# Side-chain replacements in an antibody Fv modelled against an L7Ae-like protein

The target is the 50S ribosomal protein L7Ae-like protein from Bacillota.

Target sequence, whose residues carry no prefix: MPHRLDKSQKVVGAKQTLKAIEAGEAELVYLAQNADEHVTGPIRRECEANGIDIVEVETMTELGKACSIEVGAAVATVIKPTFS

Starting Fv, with heavy (H:) and light (L:) chains each numbered sequentially: VH: QVQLVQSGAEVKKPGASVKVSCKASGYTDSLNIDSWVRQAPGQGIEWMGWIANHIPLTNYAQKVQGRVTMTTDRSTSTAYMDLRSLRSDDTAVYYCARKIPRRRRRGSLRFGMQVWGQGTTVTVSS VL: DVVMTQSPLSLPVTLGQPASISCRSSQSLSRSYSNTGLNWFQQRPGQSPRRLIYKVSNRDSGVPDRFSGSGSGTDFTLKISRVEAEDVGFYYCMQTTRLPYTFGGGTKVEIK

Predicted structure:
């Protein structure tokens, strides 16, 4: 299984991120600084409560592009690799 | 126990480019964010930017925007910072830094500048 | 950009006595719903910086407990409860709450 770690996954969007945080699967959260705080605020709160680091990204356009989507993204989350 | 080893000192003329490497000894998880800073002689520390190795995402300080390119090579655990169109005020010690996940605890990635390279002196003189 | 202002710029201390370094931001680093990205670094003479404190008050592994951080909003403090000879050097705060990330100008700690 040496390539499982290289296949680490990400989710995009606030709903999927909150689900990942609740499941204990979120490793790192990217937030766009120009995103609506009503969208990013709950995410920041949950990250703090669960000890998950946040990395700031300047714009939703940059984050969306980095996630290979045609629209901006407010939130993207790296999922912890599954291994024992 | 993880160390960041940077490439050697460089002397450059104005208008040239420099590419500094930063290699992590001791493999850990491949998910890293590498930060670059510099420190001019007798001055404080200036943040230059960071690059993620697992998503195509960079952030550059405005002062160097347009002249800097940061890249990574995950297969060698090496980050690179390429600074172009050098000027005399680019003379500095350049440092890389990253957060190295602790396998014993959770093995999770934590953003930060916890571990620093030894520095690379770049001198730009006419 | 968030400007980080440190005081004092130079801090001569007597061995065994406490030291306190102030860091003030030009904008609040608080968000009503999240942590504050405020970090402290030590740079001993001739060495690379090392992180001492992250998220205001958390010590990194291997950092002696004589180092502590506190503060909120715009005002932050690094304290050394009893200065040892190995504590000489420069100390920098750094905010990682708002891009671009910015460092304070540094405080030189020296033994008088």
């Amino acid at each position: 299984m040496p390539h499982r770690l290289d296949k680490s996954q990400k989710v995009v969007g606030a709903k999927q991120t909150l689900k990942a945080i609740e499941a204990g699967e979120a490793e790192l959260v990217y937030l766009a600084q120009n995103a609506d705080e009503h969208v990013t605020g709950p995410i920041r709160r949950e990250c703090e409560a669960n000890g998950i680091d946040i990395v700031e990204v300047e714009t939703m356009t940059e984050l969306g592009k980095a996630c290979s989507i045609e629209v901006g993204a407010a939130v993207a989350t790296v999922i912890k690799p599954t291994f024992s | 126990q993880v160390q960041l080893v940077q490439s050697g000192a460089e002397v450059k003329k104005p208008g040239a480019s420099v590419k500094v490497s930063c290699k992590a000894s001791g493999y850990t998880d491949s998910l890293n964010i590498d930060s670059w800073v510099r420190q001019a002689p007798g001055q404080g520390i200036e943040w230059m930017g960071w690059i993620a190795n697992h998503i195509p995402l960079t952030n550059y300080a405005q002062k160097v925007q347009g002249r800097v390119t940061m890249t990574t090579d995950r297969s060698t655990s090496t980050a690179y910072m390429d600074l172009r169109s050098l000027r005399s005020d680019d003379t500095a010690v350049y440092y890389c830094a990253r957060k190295i996940p602790r396998r014993r605890r959770r093995g999770s990635l934590r953003f930060g500048m916890q571990v620093w390279g030894q520095g690379t002196t770049v001198t730009v003189s006419s | 950009d968030v400007v980080m202002t440190q005081s004092p710029l130079s801090l001569p201390v007597t061995l065994g006595q406490p030291a306190s370094i102030s860091c003030r931001s030009s904008q609040s680093l608080s968000r009503s719903y999240s942590n504050t990205g405020l970090n402290w670094f030590q740079q001993r003479p001739g060495q690379s910086p090392r992180r001492l404190i992250y998220k205001v008050s958390n010590r990194d592994s291997g950092v002696p407990d004589r180092f502590s951080g506190s503060g909120s909003g715009t005002d932050f403090t690094l304290k050394i409860s009893r200065v040892e000879a190995e504590d000489v050097g420069f100390y920098y705060c750094m905010q990682t709450t708002r891009l671009p990330y910015t460092f304070g100008g540094g405080t030189k700690v020296e033994i008088k």

All structures and effects on binding described here are computed, and none is measured.

## 1. H:P101→I

The first candidate alters H:P101, a CDR-H3 residue with no lasting contact with the target. The replacement is predicted to be beneficial and is carried forward. In a shifted pose, isoleucine packs against L28 on a target strand, and H:N59 gains a hydrogen bond to E58. The branched side chain probably helps by covering a hydrophobic surface that proline leaves unused, although the shift may also contribute.

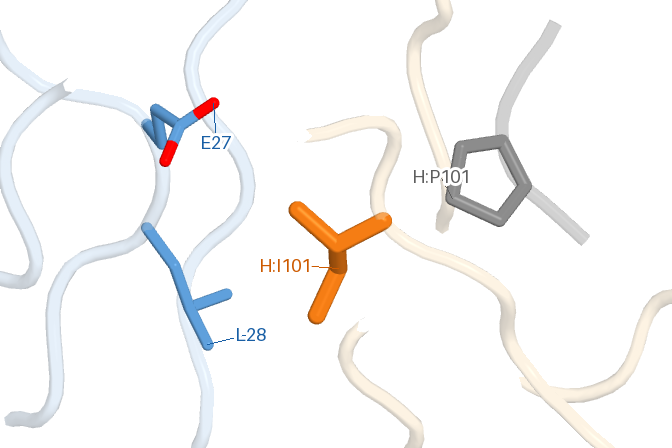
H:P101→I near E27 and L28, with the old binder overlaid on the new pose, the old side chain gray, the new one orange and target residues blue. The close-ups each come from a single predicted structure, whose polar contacts are dashed; the discussion ignores those that don't recur across predictions.

## 2. H:D29→Q

In CDR-H1, H:D29 only brushes L5 and D6. Glutamine here is predicted to be deleterious relative to the best design so far. It retains a faint contact with D6, while the H:N59–E58 hydrogen bond disappears. Removing a negative charge near D6 might seem helpful, so the local contacts do not explain the result.

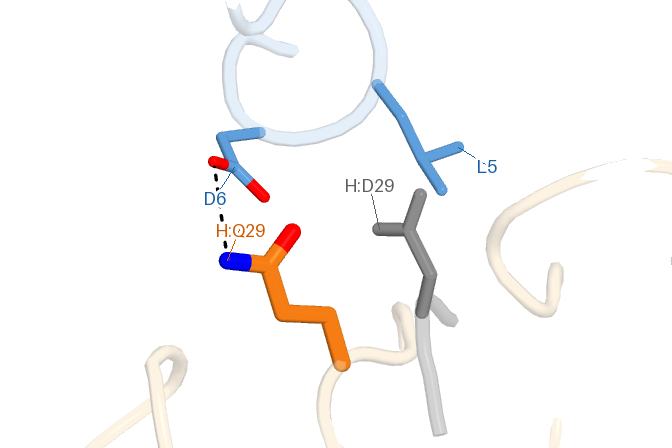
H:D29→Q beside target L5 and D6.

## 3. H:R103→Y

H:R103 of CDR-H3 forms a salt bridge with E27. Its replacement by tyrosine is predicted to be neutral and is not kept. The ring merely grazes L5, and L:K55 loses its salt bridge to E48. However, H:R102 now pairs with E27, and both it and H:I101 pack against that glutamate. The neighbouring arginine appears to compensate for the missing one.

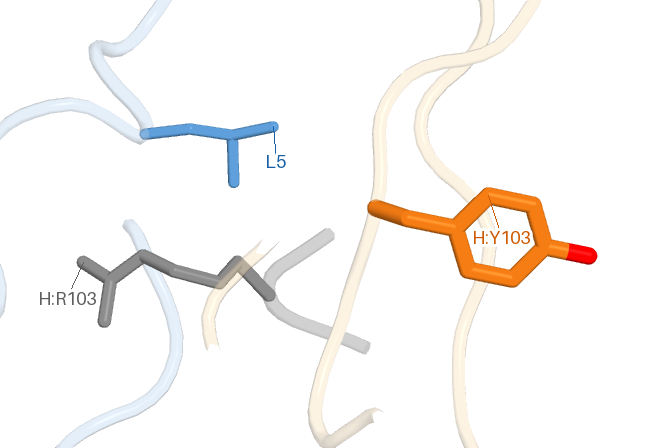
H:R103→Y near target L5, with the old binder overlaid on the new pose.

## 4. L:Y101→D

This candidate puts aspartate in place of L:Y101, a CDR-L3 residue in marginal contact with E56. The predicted effect is deleterious, and tyrosine stays. Aspartate finds no steady partner, and the H:N59–E58 hydrogen bond is lost. An added carboxylate may suit this acidic region poorly, or the missing ring may matter in itself.

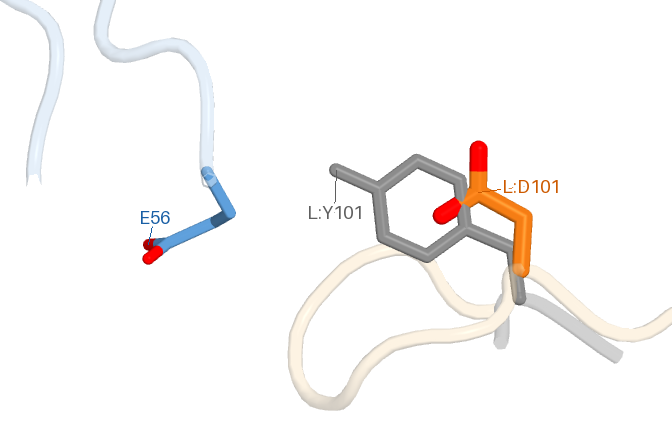
L:Y101→D near target E56.

## 5. H:L57→Y

H:L57 in CDR-H2 lies against Y30, V57 and A66, a largely hydrophobic patch between strands and a helix. Tyrosine is predicted to be strongly deleterious. It still packs on V57, adds E62 and hydrogen-bonds to the E58 backbone, but gives up Y30 and A66. The new polar contact seems a poor exchange for the fit of a compact aliphatic side chain.

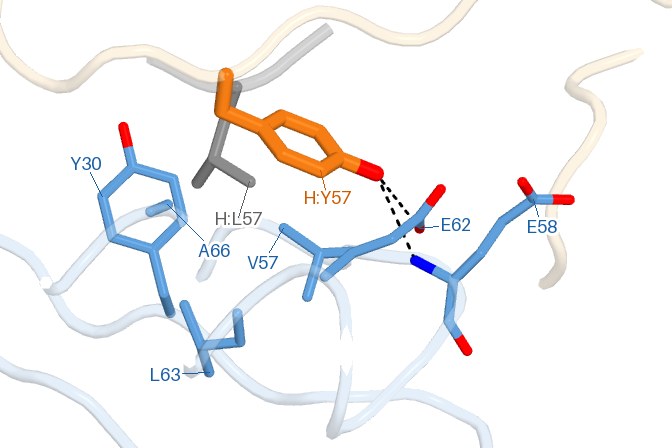
H:L57→Y among target Y30, V57, E58, E62, L63 and A66.

## 6. H:W50→K, H:P56→L and L:S34→E

Before these replacements, H:W50 and H:P56 of CDR-H2 rest on V55 and A66 respectively, and L:S34 of CDR-L1 rests on R44. Together the changes are predicted to be neutral, and none is adopted. The binder takes a different pose, with H:K50 forming salt bridges to E58 and E62, H:L56 packing on R4, and L:E34 on N34 and M60. The new contacts may offset the old, but the individual effects cannot be separated.

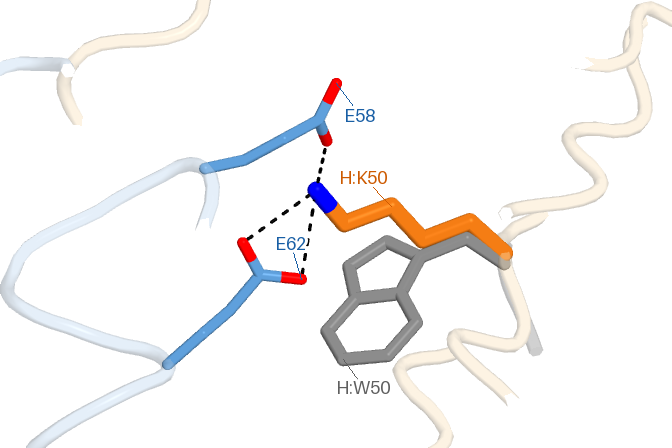
H:W50→K with target E58 and E62, the old binder overlaid on the new pose.

## 7. H:H54→D

The imidazole-bearing H:H54 of CDR-H2 hydrogen-bonds to Y30. Substituting aspartate is predicted to be deleterious, although a hydrogen bond to Y30 survives and both H:D54 and H:A52 pack against the ring. Elsewhere, L:L99 loses its packing on Q33. A carboxylate may be costlier than histidine to bury among the nearby L5, L28 and V78.

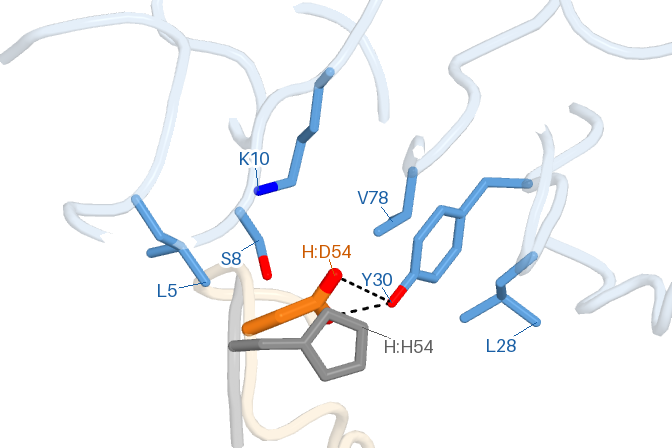
H:H54→D surrounded by target L5, S8, K10, L28, Y30 and V78.

## 8. L:Y101→L

The CDR-L3 tyrosine that skims E56 now becomes leucine. Against the best design so far, this is predicted to be deleterious. Leucine makes no steady contact, and the H:N59–E58 hydrogen bond is lost, though H:R102 gains a salt bridge to E27 and packs on P81. Because aspartate and leucine both fare worse, charge alone is an unlikely explanation. The tyrosine may instead support the neighbouring heavy-chain loop.

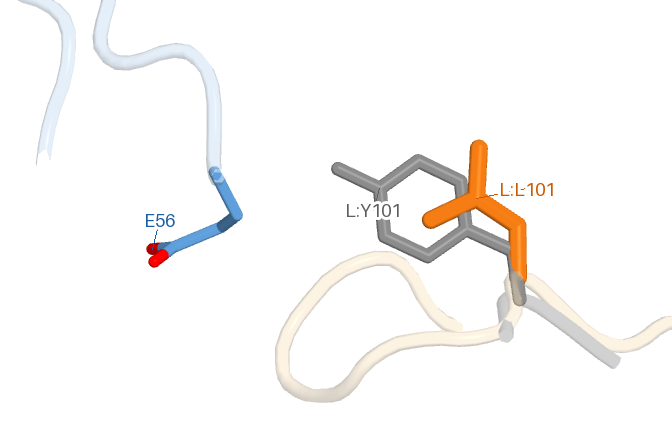
L:Y101→L near target E56.

## 9. H:P56→G

Here H:P56, which packs on the helical residue A66, is changed alone. A strongly deleterious effect is predicted. Glycine loses the contact, the pose shifts, and both the H:H54–Y30 and H:N59–E58 hydrogen bonds break. New packing of H:A52 on Y30 and H:H54 on V78 does not compensate. Proline probably supplies both a nonpolar surface and a backbone restraint that shapes CDR-H2.

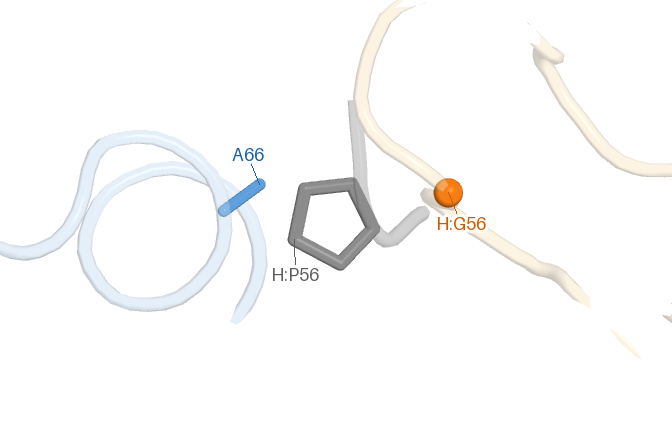
H:P56→G opposite target A66.

## 10. H:R110→Y

In the best design so far, H:R110 of CDR-H3 makes only glancing contact with D53. Tyrosine is predicted to be neutral, so arginine remains. The ring just reaches G51, and neither side chain appears engaged enough for its chemistry to matter much.

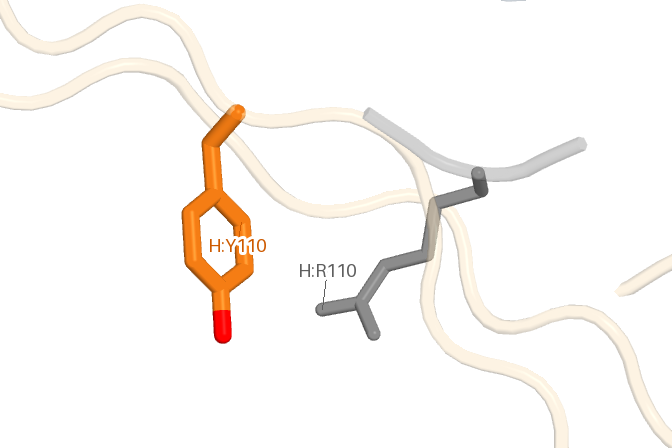
H:R110→Y with the old binder overlaid on the new pose and no target residue close enough to draw.

## 11. H:S108→H, L:S32→N and L:S34→R

H:S108 in CDR-H3 has no steady partner, while in CDR-L1, L:S32 grazes E37 and L:S34 packs on R44. The combination is predicted to be deleterious. H:H108 remains unengaged, L:N32 lightly touches E37, G41 and R45, and L:R34 hydrogen-bonds to E48 through its backbone. E48 loses a hydrogen bond with L:N35 and its salt bridge with L:K55, which pairs with D53 instead, and H:R102 pairs with E27. Disruption around E48 may be responsible, but no single replacement can be blamed.

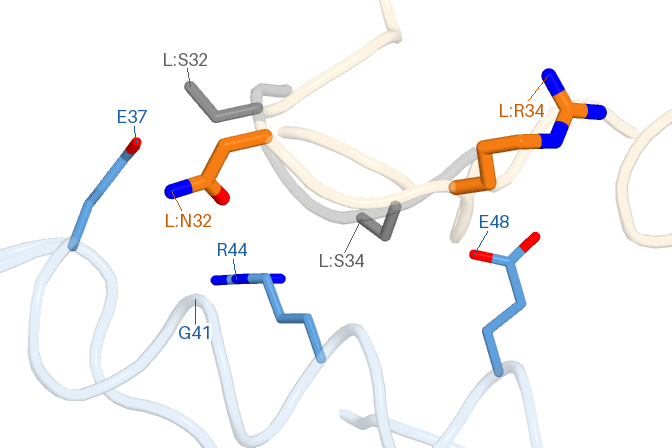
L:S32→N and L:S34→R beside target E37, G41, R44 and E48.

## 12. H:P56→M

This candidate exchanges the CDR-H2 proline resting on A66 for methionine. The change is predicted to be deleterious, though less so than glycine. Despite its length, methionine makes only slight contact with A66. Both single replacements suggest that proline's compact, rigid ring suits this pose. Leucine appeared only with other changes and in another pose, so it does not test that idea.

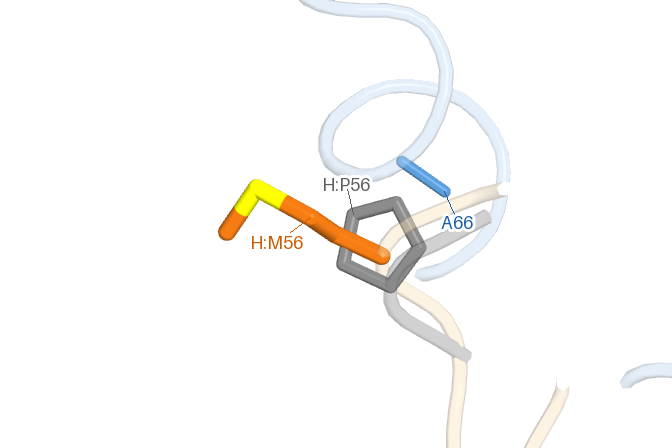
H:P56→M opposite target A66.

## 13. H:T58→S

H:T58 of CDR-H2 sits at the fringe of the interface, just touching E62. Shortening it to serine is predicted to be neutral, and threonine is retained. Serine has no steady contact, and the H:K99–D53 packing and L:K55–E48 salt bridge also lapse. The threonine methyl group seems to contribute little.

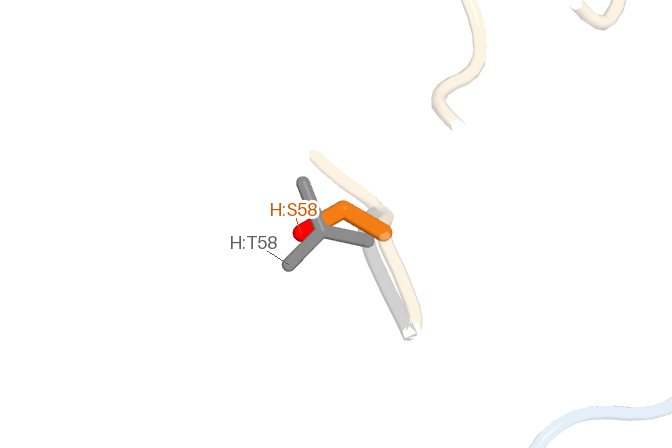
H:T58→S, with no target residue close enough to draw.

## 14. H:I33→W, H:L109→R and L:S34→Y

H:I33 of CDR-H1 packs on V55, H:L109 of CDR-H3 brushes G51, and L:S34 lies against R44. Enlarging all three is predicted to be strongly deleterious. H:W33 and L:Y34 keep their predecessors' partners, while H:R109 hydrogen-bonds to the backbones of E48 and A49 and packs on N50 and G51. The contacts offer no clear explanation. Crowding by the larger rings is possible, but no variant isolates it.

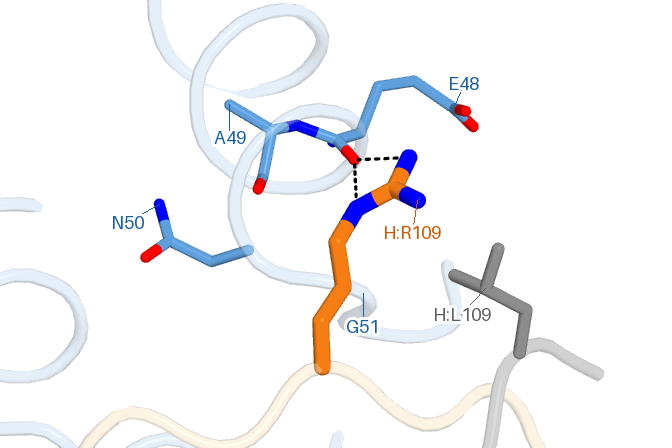
H:L109→R beside target E48, A49, N50 and G51, with the old binder overlaid on the new pose.

## 15. H:I55→M

H:I55 in CDR-H2 packs against Y30 and A66. Methionine is predicted to be beneficial, and this candidate becomes the best design so far. It preserves both contacts and also reaches K10. Elsewhere, H:R102 gains salt bridges to D6 and E27, while H:K99 loses its packing on D53. A longer, unbranched side chain probably covers more of the patch while remaining nonpolar.

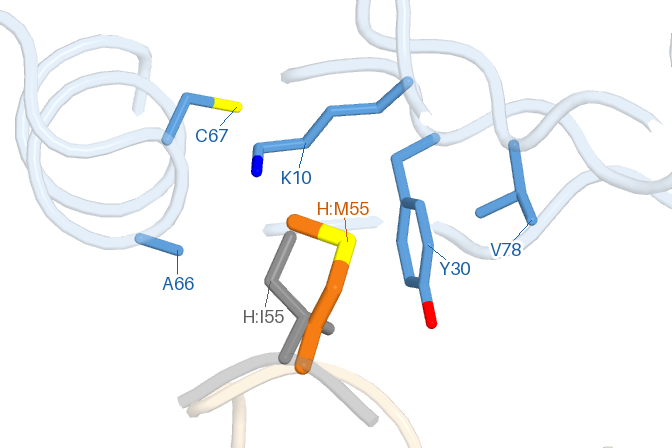
H:I55→M among target K10, Y30, A66, C67 and V78.

## 16. L:R31→Y

L:R31 of CDR-L1 forms a salt bridge with E37 and packs on R44, close to its like charge. For tyrosine, the predicted effect is strongly deleterious. It packs on R44 and hydrogen-bonds to it, but cannot supply the salt bridge. The H:I101–D53 packing and H:R102–D6 pairing also disappear. Attraction to nearby acidic residues seems to outweigh any repulsion from R44.

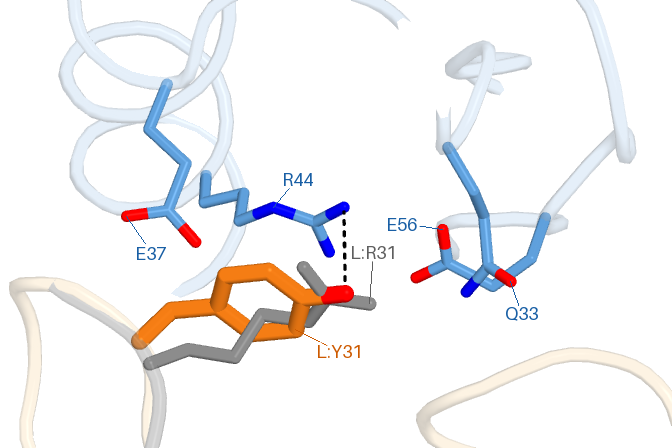
L:R31→Y among target Q33, E37, R44 and E56.

## 17. H:A52→S, H:N53→D and L:S32→R

In CDR-H2, H:A52 grazes Y30 and H:N53 has no steady contact, while L:S32 skims E37, G41 and R44. Jointly, the replacements are predicted to be beneficial, and all are kept. H:S52 hydrogen-bonds to Y30, whereas H:D53 and L:R32 only brush H3 and H38 respectively.

As the pose shifts, H:L31 packs on L28 and V78, and H:H54 forms a backbone-to-backbone hydrogen bond with L5. H:I33 leaves Y30, and H:D29 leaves L5 and the like-charged D6. The serine hydroxyl is a plausible contributor, but the gain can be assigned only to the group.

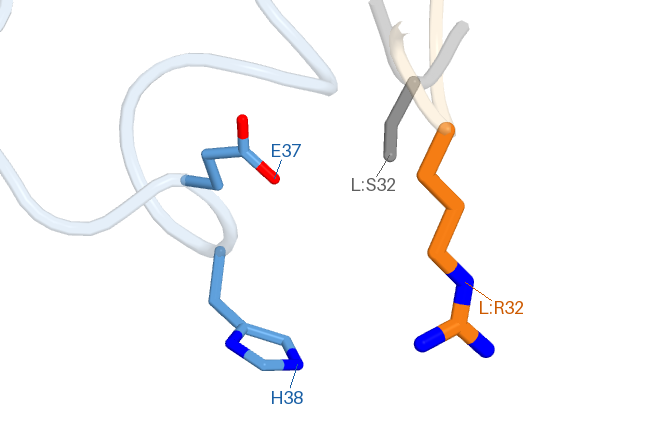
L:S32→R near target E37 and H38.

## The resulting design and the target's preferences

The best design overall carries H:A52→S, H:N53→D, H:I55→M, H:P101→I and L:S32→R. It is predicted to be a large improvement on the start, with a confidently modelled interface.

Its sequence is: VH: QVQLVQSGAEVKKPGASVKVSCKASGYTDSLNIDSWVRQAPGQGIEWMGWISDHMPLTNYAQKVQGRVTMTTDRSTSTAYMDLRSLRSDDTAVYYCARKIIRRRRRGSLRFGMQVWGQGTTVTVSS VL: DVVMTQSPLSLPVTLGQPASISCRSSQSLSRRYSNTGLNWFQQRPGQSPRRLIYKVSNRDSGVPDRFSGSGSGTDFTLKISRVEAEDVGFYYCMQTTRLPYTFGGGTKVEIK

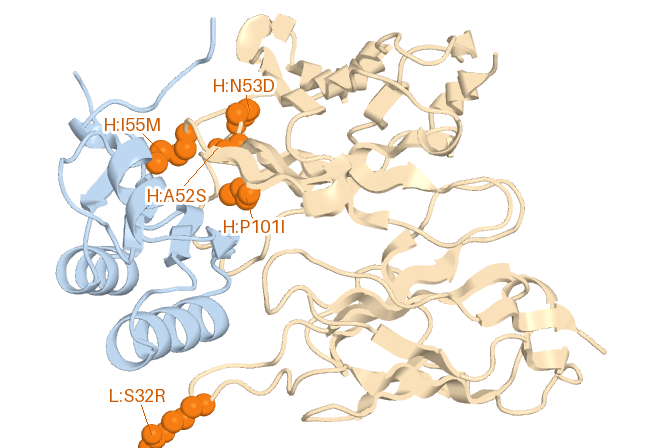
The final complex, with the target pale blue, the binder pale orange and side chains that differ from the start as orange spheres.

The predictions favor close nonpolar packing over the target's strands and adjoining helix. Around Y30, V57 and A66, this means methionine at H:55, proline at H:56 and leucine at H:57, with histidine at H:54 hydrogen-bonding to Y30. Serine at H:52 adds another such bond, though it is untested alone. L28 favors an aliphatic partner at H:101, while H:I33 and H:W50 cover V55.

Around this core, the predictions favor basic and polar partners for the target's acidic residues. L:R31 pairs with E37 or, in the final model, E56. H:K99 pairs with D53, and E27 accepts arginine from either H:102 or H:103. The H:N59–E58 hydrogen bond, lost in several deleterious candidates, appears worth preserving, as does L:Y101 beside E56.

The changes to avoid on this evidence are glycine or methionine at H:56, tyrosine at H:57 or L:31, aspartate at H:54, glutamine at H:29, and aspartate or leucine at L:101. The peripheral H:58 and H:110 tolerate the replacements tried. A new hydrogen bond is not expected to help when it costs well-fitted packing or a salt bridge.